Side-chain substitutions in a minibinder against a DUF4258 protein

The target was a DUF4258 domain-containing protein from a Methanophagales archaeon.

Target sequence: MLTETIVDRFNREIRFTRERWDYIVSKRPIMSEYKNQFIDTIKEPELIKTSVYDPEVVLYYKHFKNILGGKYMVTVIKMNTDRFVLTGYISDRIKEGDVIWRKD

Starting binder sequence: MEKYGFVAEIEIYKDENGEIKYKLTYPLKELPNGTYIYQSVPADTEEEAKKLIEKAKEIAKEFEKKHPDYKINDLIGSVNDGEDEEPFIINLN

Predicted complex (target, then binder):
């Protein structure tokens, strides 16, 4: 099976293909070291915001001390009836946008 | 549940002179281990970028022919502001 399904904290099934991971790593090679954190961010995010340009695209954020001395993992997901991972990256900040959910 | 195959991405960014540029990245070659080599094609204008979107439609159709269990409905877009990306979707239908 070329597709992995990750269930997020809201019990939504999110498709994550091998091709999407390969693309993410090809664009940002450092991501190859943090696949576990990438998946963990989908399962247990700390904050979720929508894209400024597209309400069907959401960004899941989680902070990790072991990513380059403390950075956010950012997982980008298309949230329609066909939910799937689009891309991801590591950032120093949570970019401005509509926060739709926050842990505690 | 359909498999959602890989999609090409069009990036919008500023070059070193502050000018708006575009880049389409797509899978060029599948390696034996199941990974892909990607190619990027630049565009200097919005009109050229629209041609890249048409190219992405062709790439999606060719991929679906070779991989009939995949459905490629969308092109990823992103606005790169230097540090972060602001993503969006371009429907290819």
């Amino acid at each position: 099976m070329l597709t992995e399904t990750i269930v997020d904290r809201f019990n939504r099934e999110i498709r994550f293909t091998r091709e999407r991971w390969d693309y993410i790593v090809s664009k940002r090679p450092i991501m190859s070291e943090y696949k576990n954190q990438f998946i963990d961010t989908i399962k247990e995010p700390e904050l979720i915001k929508t894209s400024v340009y597209d309400p069907e695209v959401v960004l899941y954020y989680k902070h990790f001390k072991n990513i380059l001395g403390g950075k956010y993992m950012v997982t980008v997901i298309k949230m329609n009836t066909d939910r799937f991972v689009l891309t991801g990256y590591i950032s120093d900040r949570i970019k401005e946008g509509d926060v739709i959910w926050r842990k505690d | 549940m359909e498999k959602y195959g890989f999609v090409a991405e069009i990036e919008i960014y500023k070059d070193e002179n502050g000018e708006i540029k575009y880049k389409l990245t797509y899978p060029l070659k599948e390696l034996p281990n199941g990974t892909y080599i990607y190619q990027s094609v630049p565009a200097d204008t919005e009109e050229e970028a629209k041609k890249l979107i048409e190219k992405a439609k062709e790439i999606a159709k060719e991929f679906e022919k070779k991989h009939p269990d995949y459905k490629i409905n969308d092109l990823i877009g992103s606005v790169n502001d230097g540090e972060d990306e602001e993503p969006f979707i371009i429907n290819l239908n």

Nothing here rests on a binding experiment; every structure and every outcome is a prediction.

The first variant, T35->I in the binder's third strand, was predicted to diminish binding. Threonine had rested against target D22, whereas isoleucine lay against target R18, and a salt bridge from binder E86 to target K95 disappeared. A purely nonpolar side chain may have been a poor match for this charged stretch of helix. The starting design remained the current lead.

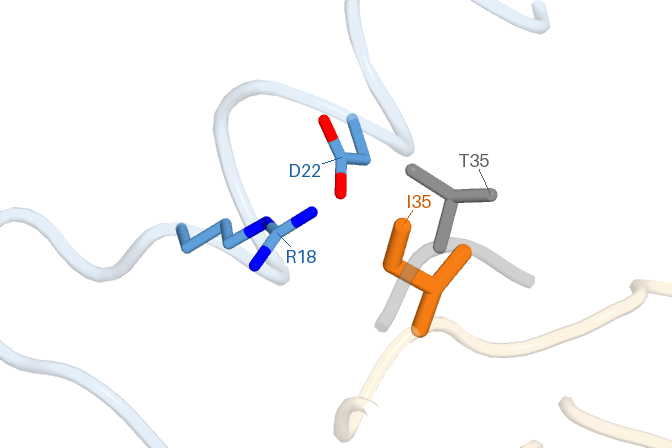
Binder T35->I beside target R18 and D22, with the old side chain in gray, the new one in orange and the target residues in blue. The close-ups each come from a single predicted structure, whose polar contacts are dashed; the description keeps to bonds found in a majority of the models.

The loop mutation V7->Y was also expected to hurt. Valine had only grazed target R20, and tyrosine found no lasting partner on the target. So small a change in contacts did not explain the result.

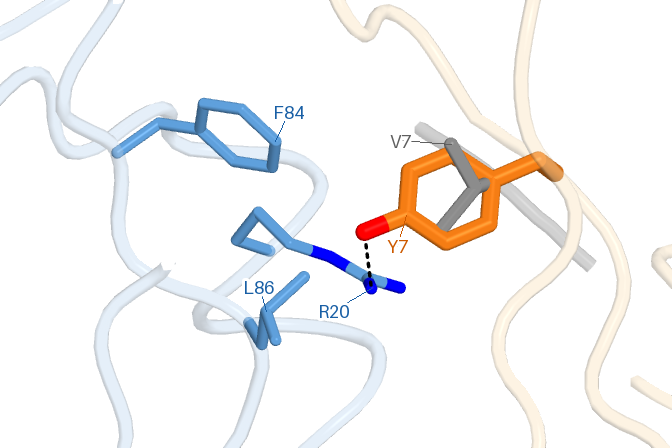
Binder V7->Y with target R20, F84 and L86.

One residue earlier, F6->Y brought a large predicted loss. Phenylalanine had leaned on target R20, but with one hydroxyl added to the ring, the binder could no longer be placed reliably on the target. There were therefore no trustworthy new contacts from which to read a cause.

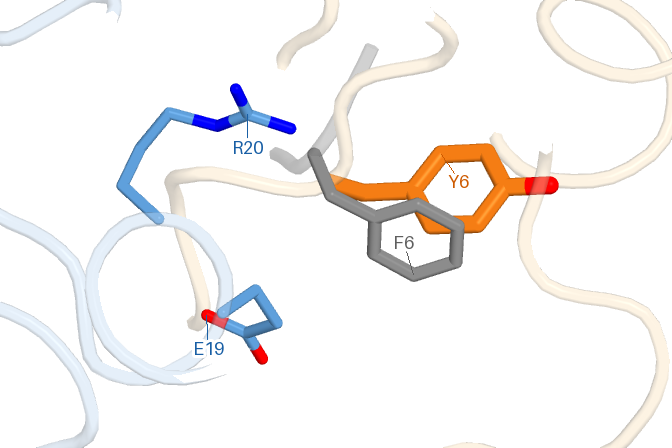
Binder F6->Y near target E19 and R20, with the variant laid onto the earlier design's pose.

E86->D, in the fifth strand, was predicted to be harmful. Glutamate had formed salt bridges with target K49 and K95, hydrogen-bonded to S51 and the backbone of V52, and lain along S51, V52 and Y53. Aspartate kept the hydrogen bonds and the contact with Y53 but reached neither lysine, and binder P87 lost touch with target V57. Since the charge was unchanged, the side chain was probably just too short.

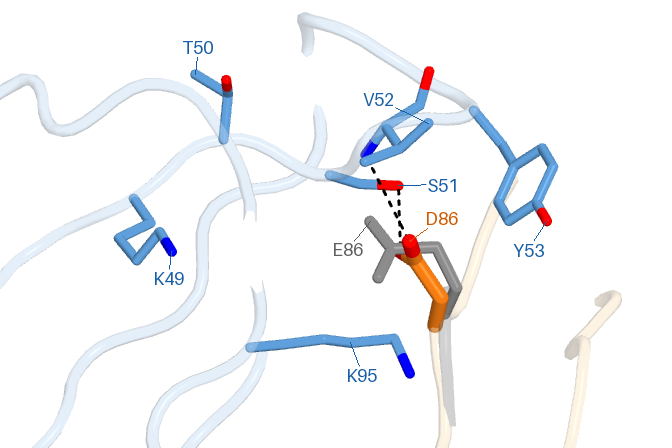
Binder E86->D among target K49, T50, S51, V52, Y53 and K95.

At the binder's amino terminus, M1->V was predicted to be harmless. Neither residue engaged the target consistently, which fitted the neutral outcome. Elsewhere, binder I89 picked up target V57 and binder D84 ceased to pack against target R93. The mutation was not kept.

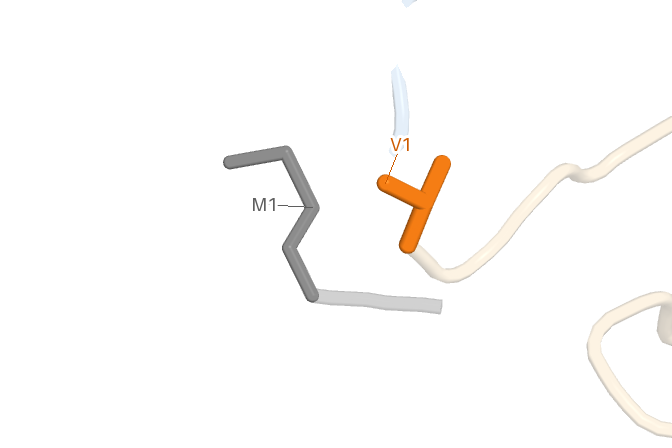
Binder M1->V, with the old binder laid onto the new pose and no target residue close enough to draw.

Q39->E left predicted binding about where it was and was likewise set aside. This third-strand position had no stable contact with the target as either amide or acid, so the added negative charge apparently had nothing to pair with.

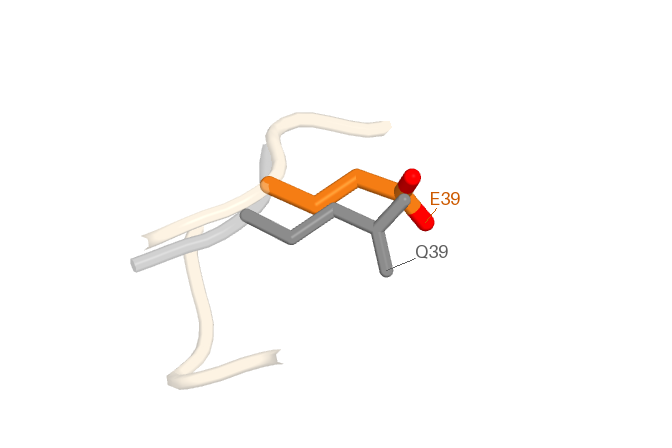
Binder Q39->E, with no target residue near enough to be shown.

The opposite exchange in the first strand, E9->Q, was inferior by the score. Glutamine preserved both the hydrogen bond and the packing with target Y23, but being neutral it gave up the salt bridge to target K27. Binder E83 gained a salt bridge and a backbone hydrogen bond to target R28 and escaped the like charge of target D92, while binder P87 lost target L59. The charge pair with K27 seemed to matter more than those gains.

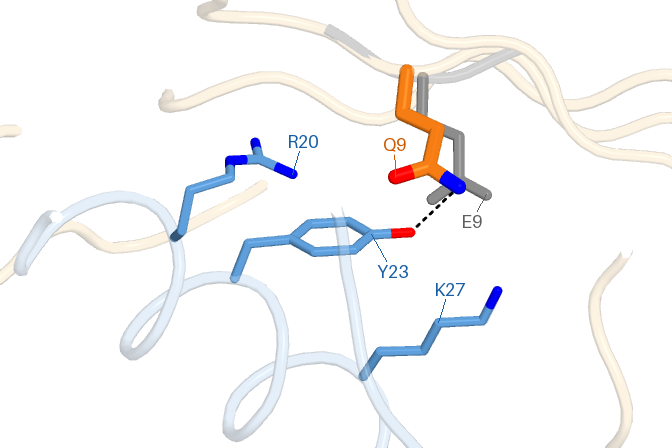
Binder E9->Q with target R20, Y23 and K27.

E86->V was predicted to diminish binding sharply. Valine still touched target Y53 and K95 but could make none of glutamate's salt bridges or side-chain hydrogen bonds. Binder E11 also lost its bridge to target K27, and binder P87 its contact with target L59. Valine fared worse than aspartate had, plausibly because aspartate retained part of the polar network.

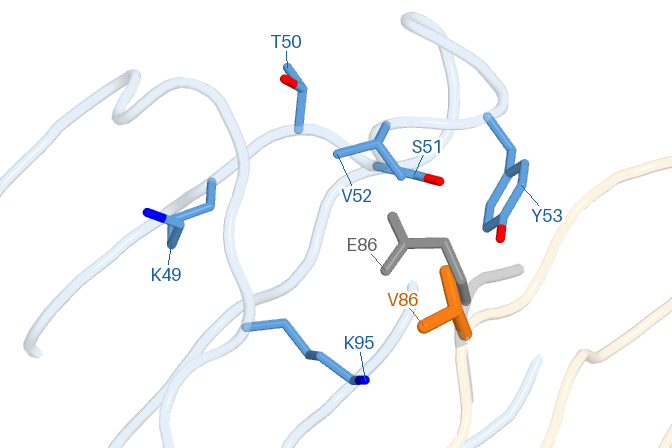
Binder E86->V among target K49, T50, S51, V52, Y53 and K95.

A large predicted loss also followed V7->E. Valine had lain at the fringe of target R20, and an acid might in principle have paired with that arginine, but the variant yielded no dependable binding arrangement. The contacts left the cause unresolved.

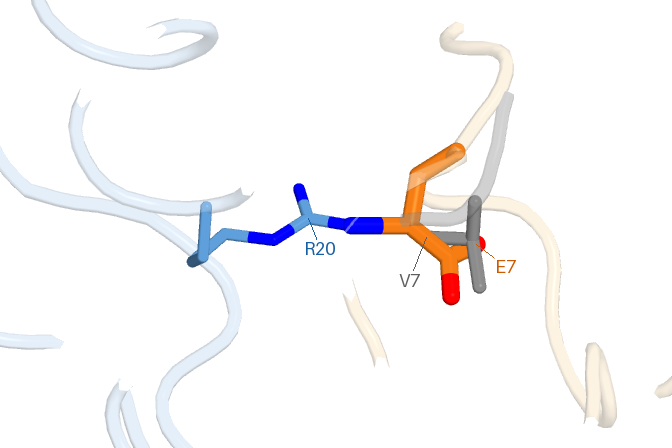
Binder V7->E beside target R20.

Y38->W, in the third strand, was expected neither to help nor to hurt. Tyrosine had lain against target Y23 and S26. Tryptophan kept both, extended to target E19 and hydrogen-bonded to target D22, which also gained a bond to the backbone of binder Y36. Covering more of the helix brought no predicted advantage, and tyrosine stayed.

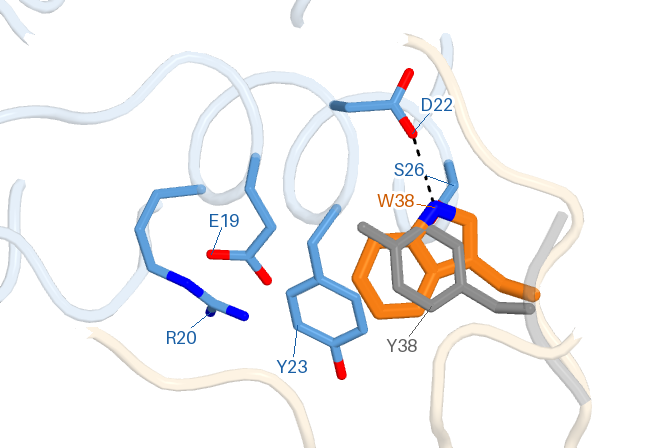
Binder Y38->W against target E19, R20, D22, Y23 and S26.

E86->Y came out as a predicted loss. Like valine, tyrosine rested on target Y53 and K95 without glutamate's salt bridges or hydrogen bonds, and binder P87 again lost target L59. The penalty was milder than with valine, perhaps because a broad ring packs more usefully there. Still, neither a shorter acid, a small hydrophobe nor an aromatic had matched glutamate.

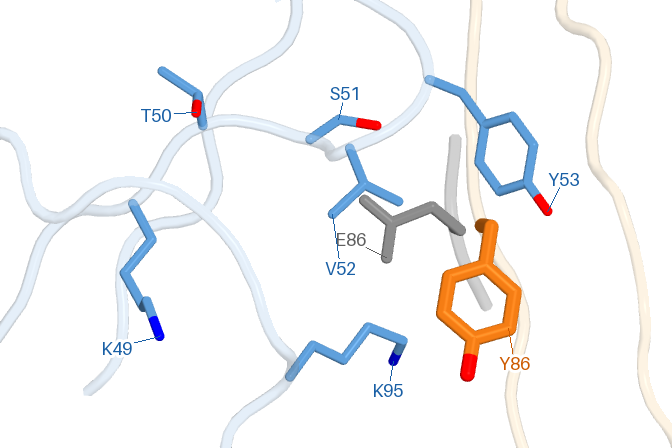
Binder E86->Y among target K49, T50, S51, V52, Y53 and K95.

F6->N was predicted to be very harmful. A small polar amide replaced the ring that had lain against target R20, and the modelled complex became unreliable. As tyrosine had done the same, loss of the ring could not be the whole explanation; this loop appeared to be sensitive to change in the starting design.

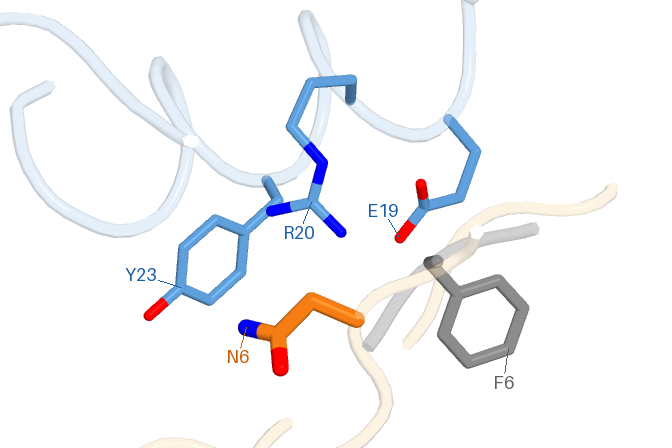
Binder F6->N near target E19, R20 and Y23.

The loop mutation K3->T made no appreciable difference to predicted binding. Lysine had brushed target L2, T3 and R15, and threonine made similarly faint contact with target T3, R15 and F84. Binder F88 additionally met target D54, but the starting design was still the current lead.

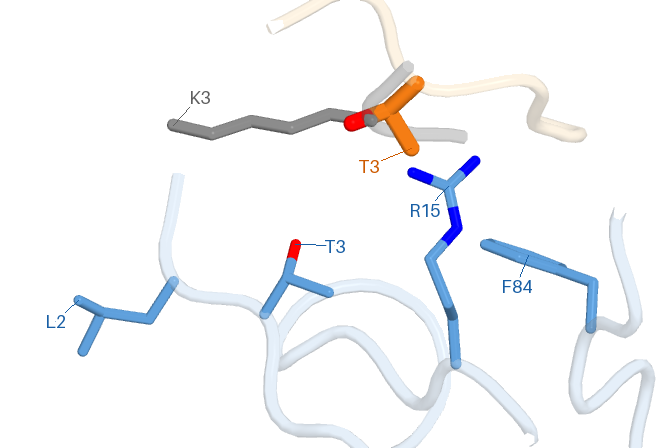
Binder K3->T with target L2, T3, R15 and F84.

I76->L, in the fourth strand, was predicted to boost binding. Isoleucine had packed against target L86 alone, while leucine reached both L86 and T87, and binder I89 gained target V57. The two side chains are equal in size, but leucine branches one carbon farther from the backbone, which probably suited the surface of this target strand. This variant became the current lead.

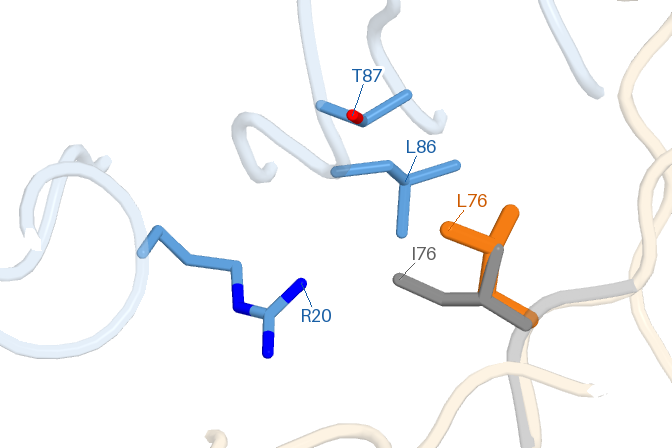
Binder I76->L with target R20, L86 and T87.

Made on that new lead, E11->N was expected to hurt. The first-strand glutamate had formed a salt bridge with target K27, which the shorter, neutral asparagine scarcely reached. Binder D81 also lost its bridge to target K95. Together with the result at binder position 9, this suggested that K27 was best served by both acids.

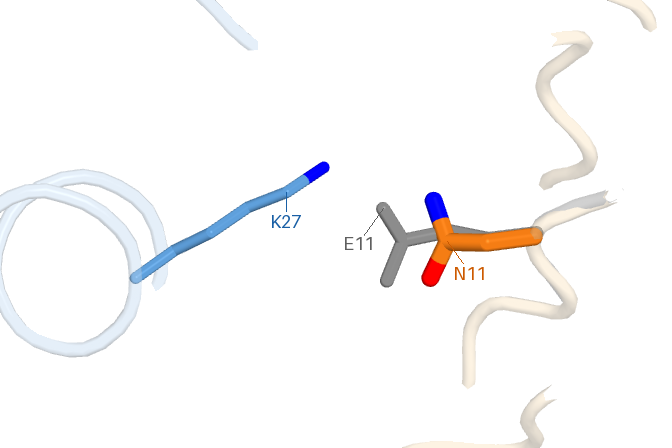
Binder E11->N beside target K27.

F6->Y was then tried again, now alongside L76, and gave a predicted gain. In the current lead, phenylalanine had only skimmed target E19. Tyrosine instead settled against target K78, F84 and L86, where aromatic and aliphatic groups offered a plausible bed for its ring. Binder Y4 gained a backbone hydrogen bond to target D82, and binder H67 met target M1. This variant differed from the earlier F6->Y variant only at position 76, so the reversal depended on the leucine. Binder Y6 and L76 both touched target L86, suggesting that they fitted this patch together. The double mutant became the current lead.

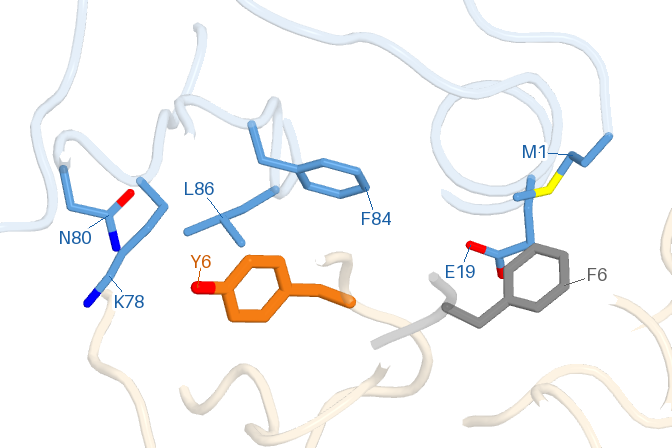
Binder F6->Y with target M1, E19, K78, N80, F84 and L86.

D81->E, in the loop between the fourth and fifth strands, was predicted to diminish binding greatly. Aspartate had bridged target R93 and K95, whereas glutamate held no persistent contact. The losses spread: backbone hydrogen bonds from binder Y4 to target D82 and from binder Y36 to target D22 vanished, as did the packing of binder Y38 against target E19. One extra methylene apparently carried the charge out of position.

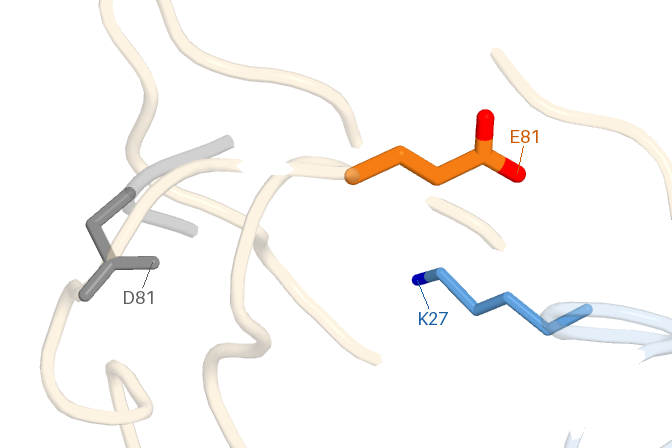
Binder D81->E with target K27, the old binder laid onto the new pose.

L76->F was inferior to the current lead by the score. Phenylalanine touched the same target residues as leucine, L86 and T87, and binder Y4 gained packing against target D82, so the contacts did not account for the loss. With isoleucine also behind leucine, shape probably counted for more here than hydrophobic bulk.

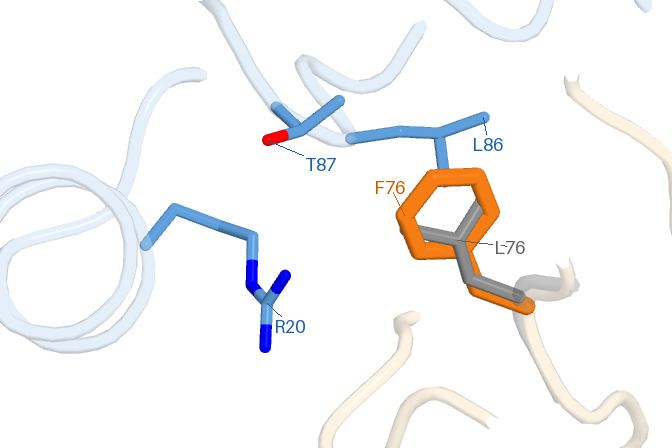
Binder L76->F with target R20, L86 and T87.

The best design overall carried F6->Y/I76->L and was predicted to bind far better than the starting design, with a confidently modelled interface.

Final binder sequence: MEKYGYVAEIEIYKDENGEIKYKLTYPLKELPNGTYIYQSVPADTEEEAKKLIEKAKEIAKEFEKKHPDYKINDLLGSVNDGEDEEPFIINLN

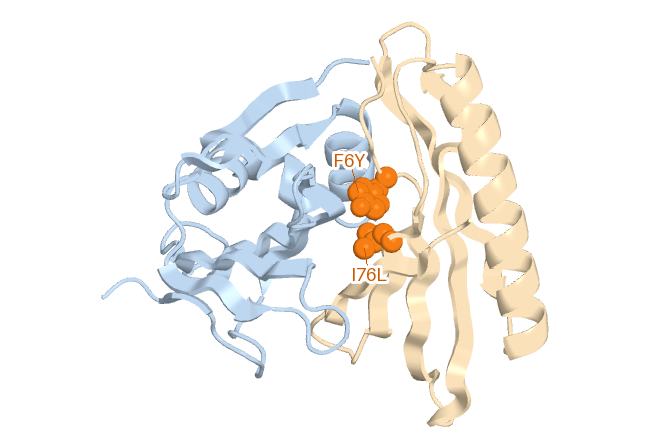
The whole final complex, with the target in pale blue, the binder in pale orange and the side chains changed by F6->Y/I76->L as orange spheres.

Taken together, the predictions favored a binder that met the target's basic residues with acids of a particular length. Binder E86 reached target K49 and K95 while hydrogen-bonding to S51 and V52, binder D81 paired with target R93 and K95, and binder E9 and E11 shared target K27. Binder D84 and E85 added further salt bridges, and binder P87 and I89 made backbone hydrogen bonds to target S51 and D54, although these four positions were never varied. Around target L86, the predictions favored leucine at binder position 76 and, once it was present, tyrosine at position 6. Against the target helix bearing Y23, tyrosine and tryptophan served about equally at binder position 38.

The predictions disfavored neutralizing binder E9, E11 or E86, shortening E86, lengthening D81, and placing phenylalanine at 76 or isoleucine at 35. In the starting background they also disfavored tyrosine or glutamate at binder position 7 and asparagine or tyrosine at position 6, though the last of these became a predicted gain once leucine occupied position 76.